Designing a minibinder for a DUF3850 domain-containing protein from Acetobacter

Target sequence: MEHPSRREGVRHKLKIKPSYFAALKRGEKTCEIRLNDRDYRVGDVLDFAPIRDDGTYTGEVATYGVSHVLKDFEGLAEGYVALSLR

Starting minibinder: QSREARLFARVKKIVKEIIKENPKAKSKAEKRAMVREILAKVKKENPGESPKLLEQLRFFVLIEIDDELPINTTEIVSELQ

Modelled complex:
């Protein structure tokens, strides 16, 4: 079996609006779209931290795994990915 | 603008300043050193600030550093413990 070694899962710390954070916690938001500036991969972990409009951090965090990465898709802006969250 | 909002804005500015002073920082050790330097400056500028808020600011600094240096800061989960 010739598989290259996989990168160990990486933990990313990401800002999110408080309303989207609440939707994550309710299980309503299961997809995250953003610029692929961090080379997101399946098996990575995302720590979402809610940042208010005035720039303050609420002190909360919610953690989700990346189960799928949609990239190079015609409906996404160049360089953007859609991340499936579990 | 509240006092807390001014504090977070100041911390964000300090993060950008320290990153500018270390433009070639790439390693986990260099990131940890920047975090310590930033938090030392924040504590010095805010004597008597609540320990709870200072701890929230510690995580905020990590978030801001990841925002400014996304590639070389993505593998630090175990170091946040």
């Amino acid at each position: 079996m010739e598989h290259p070694s996989r990168r160990e899962g990486v933990r990313h710390k990401l800002k999110i609006k408080p309303s989207y954070f609440a939707a994550l916690k309710r299980g309503e938001k299961t997809c995250e779209i953003r610029l692929n500036d961090r080379d997101y991969r399946v098996g990575d972990v995302l720590d979402f931290a809610p940042i208010r409009d005035d720039g303050t951090y609420t002190g909360e965090v919610a953690t989700y795994g990346v189960s799928h990465v949609l990239k190079d898709f015609e409906g996404l802006a160049e360089g953007y990915v859609a991340l499936s969250l579990r | 603008q509240s006092r807390e909002a001014r504090l977070f804005a100041r911390v964000k500015k300090i993060v950008k300043e320290i990153i500018k002073e270390n433009p070639k920082a790439k390693s986990k050790a260099e990131k940890r050193a920047m975090v310590r330097e930033i938090l030392a400056k924040v504590k010095k500028e805010n004597p008597g600030e609540s320990p709870k808020l200072l701890e929230q600011l510690r995580f905020f600094v990590l978030i801001e550093i990841d925002d400014e240096l996304p590639i070389n800061t993505t593998e630090i989960v175990s170091e946040l413990q």

All structures and binding outcomes here are computed predictions, and none has been measured in an experiment.

1. Q: What does D66R do in the binder's third helix? A: The design is predicted to bind far more weakly. The binder's Asp66 lies against the target's Lys13 and forms a salt bridge with it. With arginine, no reliable bound structure emerges, so the new contacts are unknown. The likely cause is a positive charge facing the lysine where a negative one used to be. The starting design remains the parent sequence.

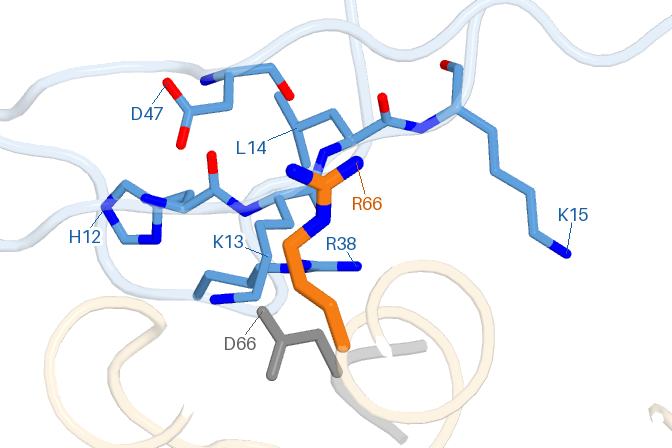
D66R laid onto the parent's pose near the target's Lys13, Lys15 and Arg38, with the old side chain gray, the new one orange and target residues blue. Each close-up shows one of several predicted models, with close polar atoms joined by dashes; only those that persist from model to model count as bonds in the text.

2. Q: How does Q56W, earlier in the same helix, fare? A: Predicted affinity is much lower. The binder's Gln56 rests against Gly59 in a target loop. Tryptophan reaches the target's Thr58 as well, but the binder's Phe60 loses contact with the target's Tyr57. The bulky ring may disturb how the helix sits against this loop.

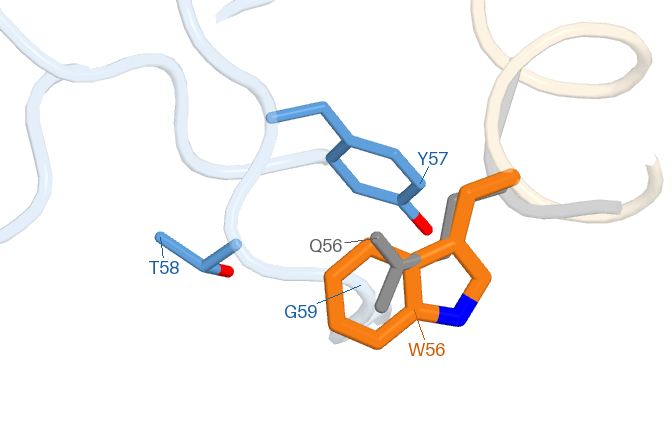
Q56W beside the target's Tyr57, Thr58 and Gly59.

3. Q: What follows from K31W, in the second helix? A: Predicted affinity is higher, and this design becomes the parent sequence. Neither lysine nor tryptophan makes lasting contact with the target. Elsewhere, the binder's Glu4 now touches the target's Thr56, and the binder's Gln56 settles against the target's Tyr57 and hydrogen-bonds to its backbone. The benefit seems indirect, perhaps through the way the binder's helices fit together.

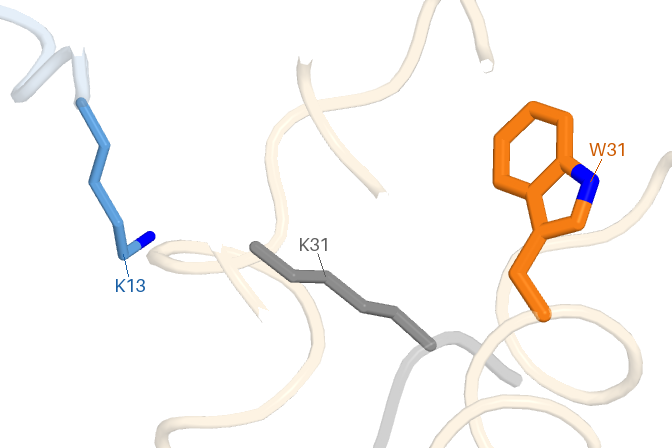
K31W, shown with the target's Lys13.

4. Q: What about P70N, in the loop after the third helix? A: The predicted effect is negative. In the current parent sequence, Pro70 has no persistent contact with the target. Asparagine meets the target's Asp37 and hydrogen-bonds to its backbone, while the binder's Gln56 loses its hydrogen bond to the target's Tyr57. Proline restricts the backbone, and that stiffness may be worth more than the added contact.

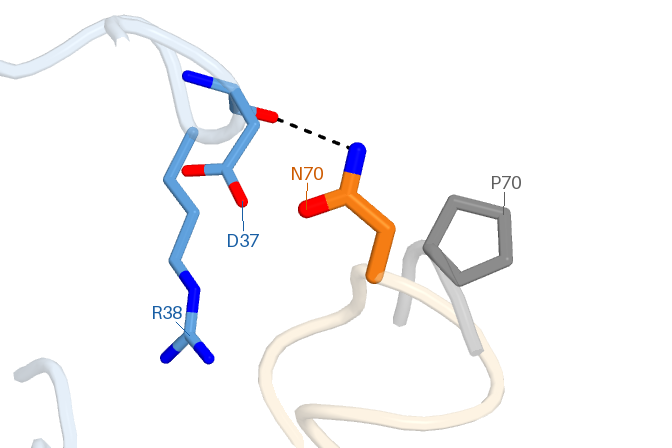
P70N next to the target's Asp37 and Arg38.

5. Q: What happens with N72P, in the same loop? A: The swap is predicted to be highly damaging. The binder's Asn72 hydrogen-bonds to the backbone of the target's Arg11, whereas proline, which cannot donate a hydrogen bond, leans on the target's Val10. The binder's Asp66 trades its salt bridge with the target's Lys13 for close contact and a backbone hydrogen bond, and the binder's Thr74 loses its hydrogen bond to that lysine. The loop appears to influence how its neighbors meet Lys13.

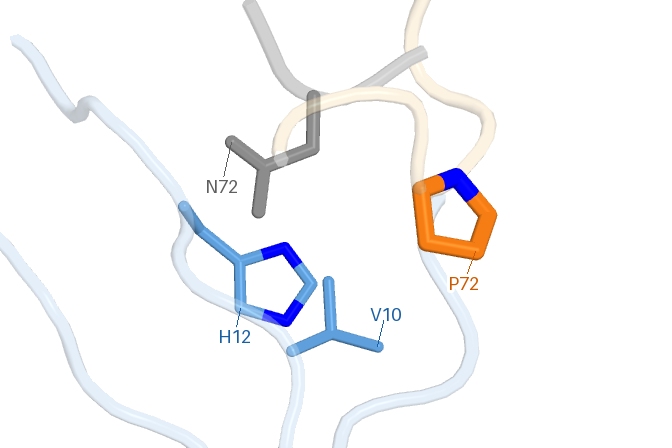
N72P near the target's Val10 and His12, with the old binder laid onto the new pose.

6. Q: What is the effect of F59V, in the third helix? A: It is predicted to be tolerated, with about the same affinity, and the parent sequence stays. The binder's Phe59 spreads across the target's Lys13, Tyr57 and Val61. The smaller valine retains only the Tyr57 contact, which suggests that the ring's wider reach adds little.

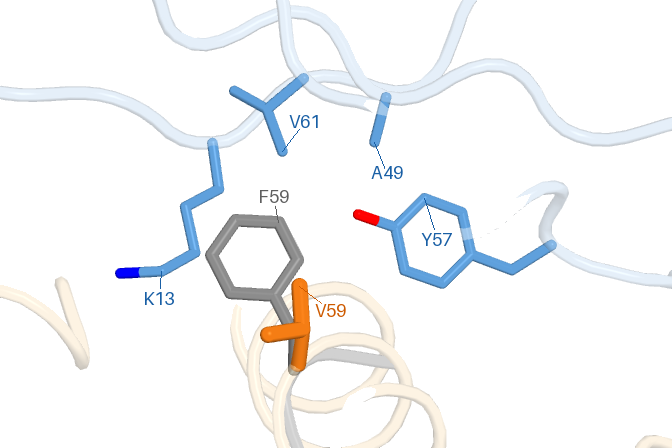
F59V among the target's Lys13, Ala49, Tyr57 and Val61.

7. Q: How does E4P, near the start of the first helix, compare? A: Predicted affinity is essentially unchanged, and the swap is not kept. The binder's Glu4 lies against the target's Thr56, which proline only grazes. The hydrogen bond from the binder's Gln56 to the target's Tyr57 also disappears. Neither interaction seems essential, and proline is generally easiest to accommodate in a helix's first turn.

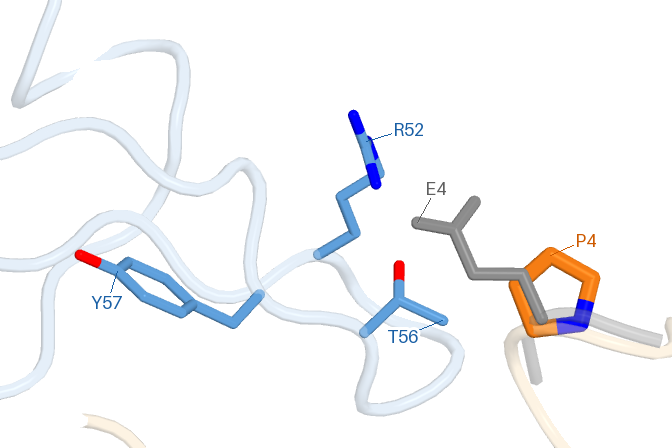
E4P near the target's Arg52, Thr56 and Tyr57.

8. Q: What does F8S do, a turn further along? A: This design is predicted to bind much more weakly. The binder's Phe8 covers the target's Thr56 and Tyr57. Serine still touches Thr56 and hydrogen-bonds to the Tyr57 backbone, but no longer fits against the tyrosine. The interface also shifts: the binder's Glu4 leaves the target's Thr56, and the binder's Phe59 and Ile63 reach the target's Asp47 and Leu14, respectively. A small polar group apparently cannot replace the ring's surface.

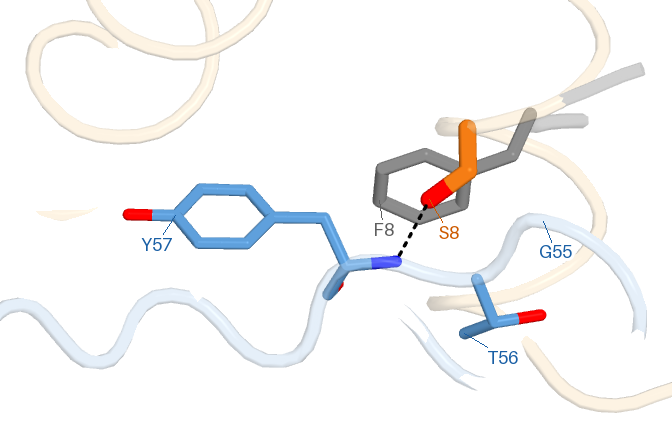
F8S beside the target's Gly55, Thr56 and Tyr57.

9. Q: What comes of N72E, in the binder's loop? A: Predicted affinity is lower. The hydrogen bond from the binder's Asn72 to the target's Arg11 backbone goes, and glutamate finds no lasting partner. As with proline here, the binder's Asp66 stays against the target's Lys13 but loses the salt bridge. The binder's Gln56 also parts from the target's Tyr57. A negative charge alone does not seem to stand in for the asparagine's amide.

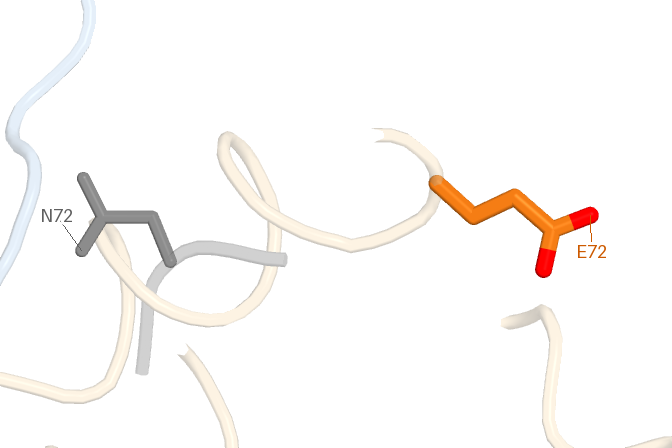
N72E, with the old binder laid onto the new pose and no target residue close enough to draw.

10. Q: How does T74I, in the fourth helix, turn out? A: The design is predicted to bind more weakly. The binder's Thr74 touches the target's Arg11 and hydrogen-bonds to its Lys13. Isoleucine has no hydroxyl and sits against the target's Val10 and Arg38 instead. Lys13 also loses its hydrogen bond with the binder's Thr73 and its salt bridge with the binder's Asp66. Added hydrophobic surface seems a poor exchange for these polar partners.

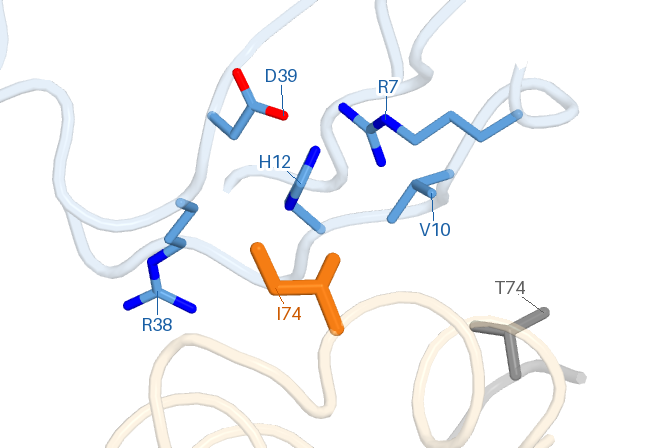
T74I near the target's Val10, His12 and Arg38, with the old binder laid onto the new pose.

11. Q: And P70E, in the loop just before that helix? A: The swap is predicted to be damaging. The binder's Pro70 makes no consistent target contact, while glutamate brings a negative charge close to the target's Asp37. The binder's Gln56 again loses its hydrogen bond to the target's Tyr57. Repulsion may contribute, but neutral asparagine is also predicted to weaken binding, so losing the proline is the more plausible shared cause.

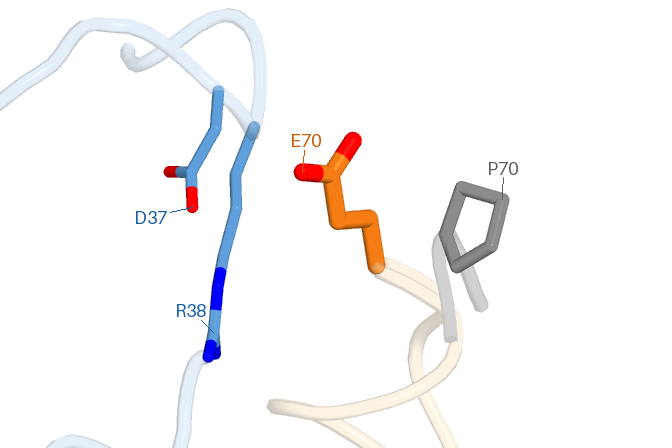
P70E next to the target's Asp37 and Arg38.

12. Q: What happens with F8A, in the first helix? A: The predicted effect is strongly negative. The binder's Phe8 lies over the target's Thr56 and Tyr57, and with alanine no dependable binding pose is found. Alanine suits a helix and is nonpolar, so this result and the serine result together point to the missing bulk of the ring.

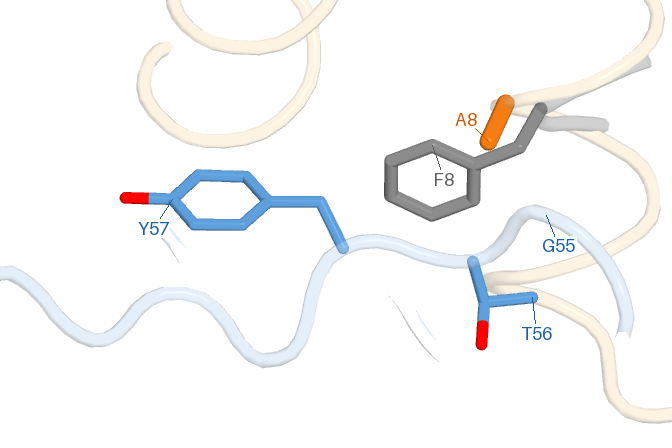
F8A laid onto the parent's pose, beside the target's Gly55, Thr56 and Tyr57.

13. Q: What does N72S bring to the binder's loop? A: Predicted affinity is far lower. Serine can form hydrogen bonds, yet it neither keeps the asparagine's bond to the target's Arg11 backbone nor finds another stable contact. The target's Lys13 loses its links to the binder's Ile63 and Thr73, along with its salt bridge to the binder's Asp66. Every replacement for Asn72 breaks that salt bridge, suggesting that asparagine helps arrange this region.

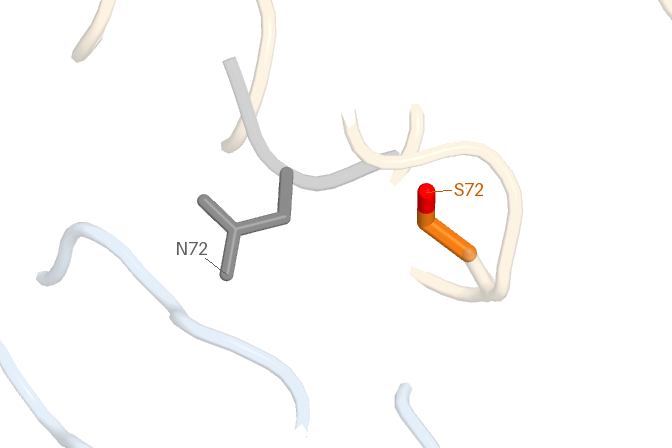
N72S, with the old binder laid onto the new pose and no target residue within drawing range.

14. Q: How does F8H fare in the first helix? A: The predicted effect is neutral, so the parent sequence keeps Phe8. Like phenylalanine, histidine rests on the target's Thr56 and Tyr57. It adds a hydrogen bond to the Tyr57 backbone, while the binder's Gln56 loses its own. Serine makes such a bond too, so the flat ring is probably what preserves the predicted affinity.

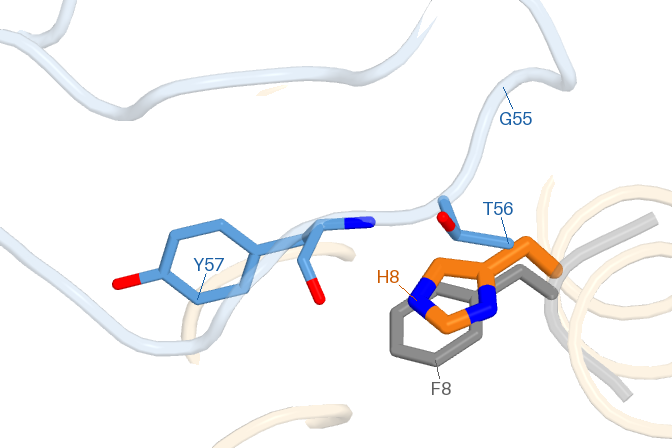
F8H beside the target's Gly55, Thr56 and Tyr57.

15. Q: What is the result of D66E, in the third helix? A: The design is predicted to bind more tightly and becomes the parent sequence, carrying K31W with it. The binder's Asp66 has a salt bridge to the target's Lys13 and a hydrogen bond from its own backbone to the target's Arg38. Glutamate keeps these, lies along Lys13, hydrogen-bonds to that residue's backbone and adds a salt bridge to Arg38. Its extra methylene probably supplies the reach. The binder's Ile63 gains contact with the target's Tyr57, while the binder's Asn72 loses its bond to the target's Arg11, so that bond alone may not explain the asparagine's value.

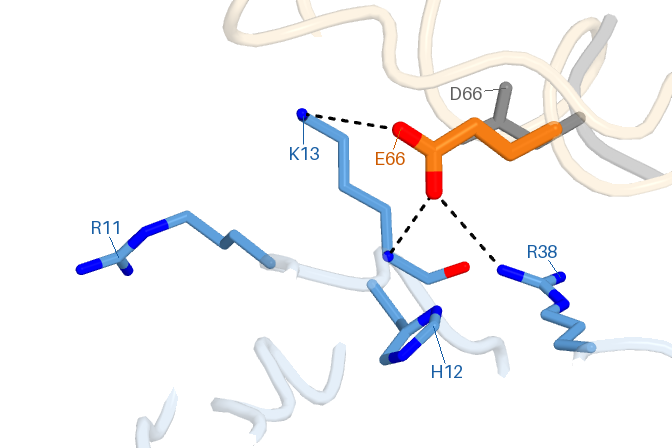
D66E among the target's Arg11, His12, Lys13 and Arg38.

16. Q: What does K41R do in the second helix? A: Predicted affinity stays about level, and the swap is not carried forward. Neither the binder's Lys41 nor the arginine holds a contact with the target. The charge is conserved away from the interface, which fits the lack of change.

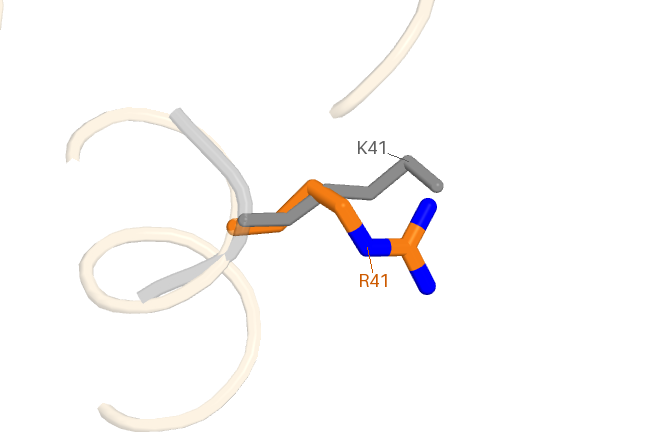
K41R, with no target residue near enough to be drawn.

17. Q: What about F59M, in the third helix? A: It is predicted to be tolerated, with no clear gain, so the binder keeps Phe59. Methionine maintains the ring's contacts with the target's Lys13 and Tyr57 but gives up Val61. As with valine, a nonpolar side chain that reaches Tyr57 appears to be enough.

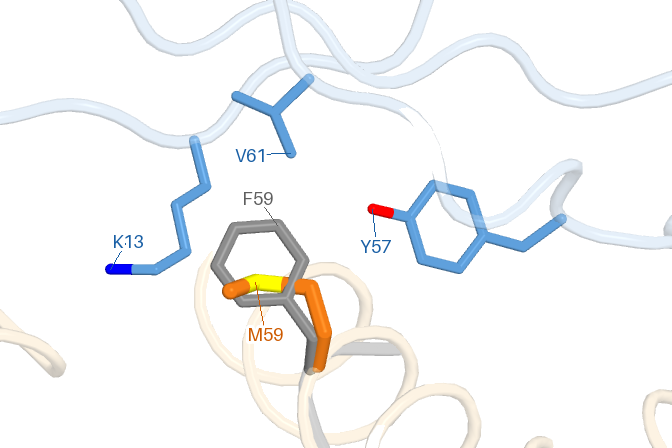
F59M among the target's Lys13, Tyr57 and Val61.

The best design carries K31W and D66E. It is predicted to bind much more tightly than the starting minibinder, and its interface is modelled with confidence.

Final sequence: QSREARLFARVKKIVKEIIKENPKAKSKAEWRAMVREILAKVKKENPGESPKLLEQLRFFVLIEIEDELPINTTEIVSELQ

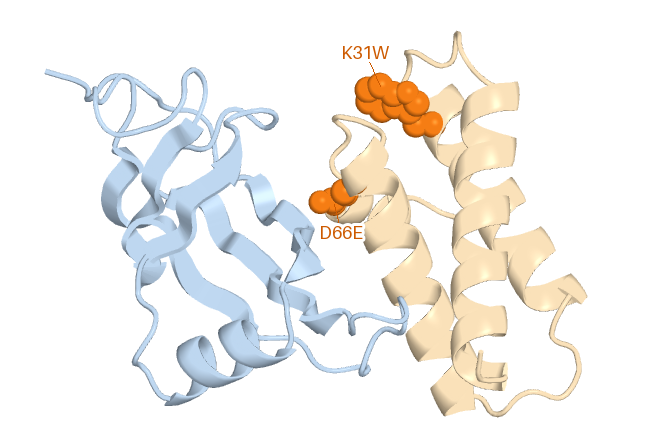
The whole final complex, with the target pale blue, the binder pale orange and the side chains changed from the start as orange spheres.

The predictions favor a binder that covers the target's loop around Tyr57 and offers acidic partners to its Lys13, Lys15 and Arg38. At the loop, binder position 8 needs a ring, either phenylalanine or histidine, and position 56 does better with glutamine than with tryptophan. Position 59 accepts phenylalanine, valine or methionine. The binder's Phe60 and Ile63 also lie against Tyr57, though neither is varied here.

At the basic patch, the predictions prefer glutamate at binder position 66, where it reaches both Lys13 and Arg38 of the target. The binder's Glu64 and Asp67, also untested, pair with the target's Lys15, and Asp67 with Arg38 as well. Threonine at binder position 74 supplies a hydrogen bond to Lys13, while the binder's Pro70, Asn72 and Trp31 seem to help by shaping the binder itself.

The changes to avoid, according to the predictions, are a positive charge at binder position 66, a small side chain at 8, a bulky ring at 56, isoleucine in place of the hydroxyl-bearing threonine at 74, and loss of the loop's proline or asparagine.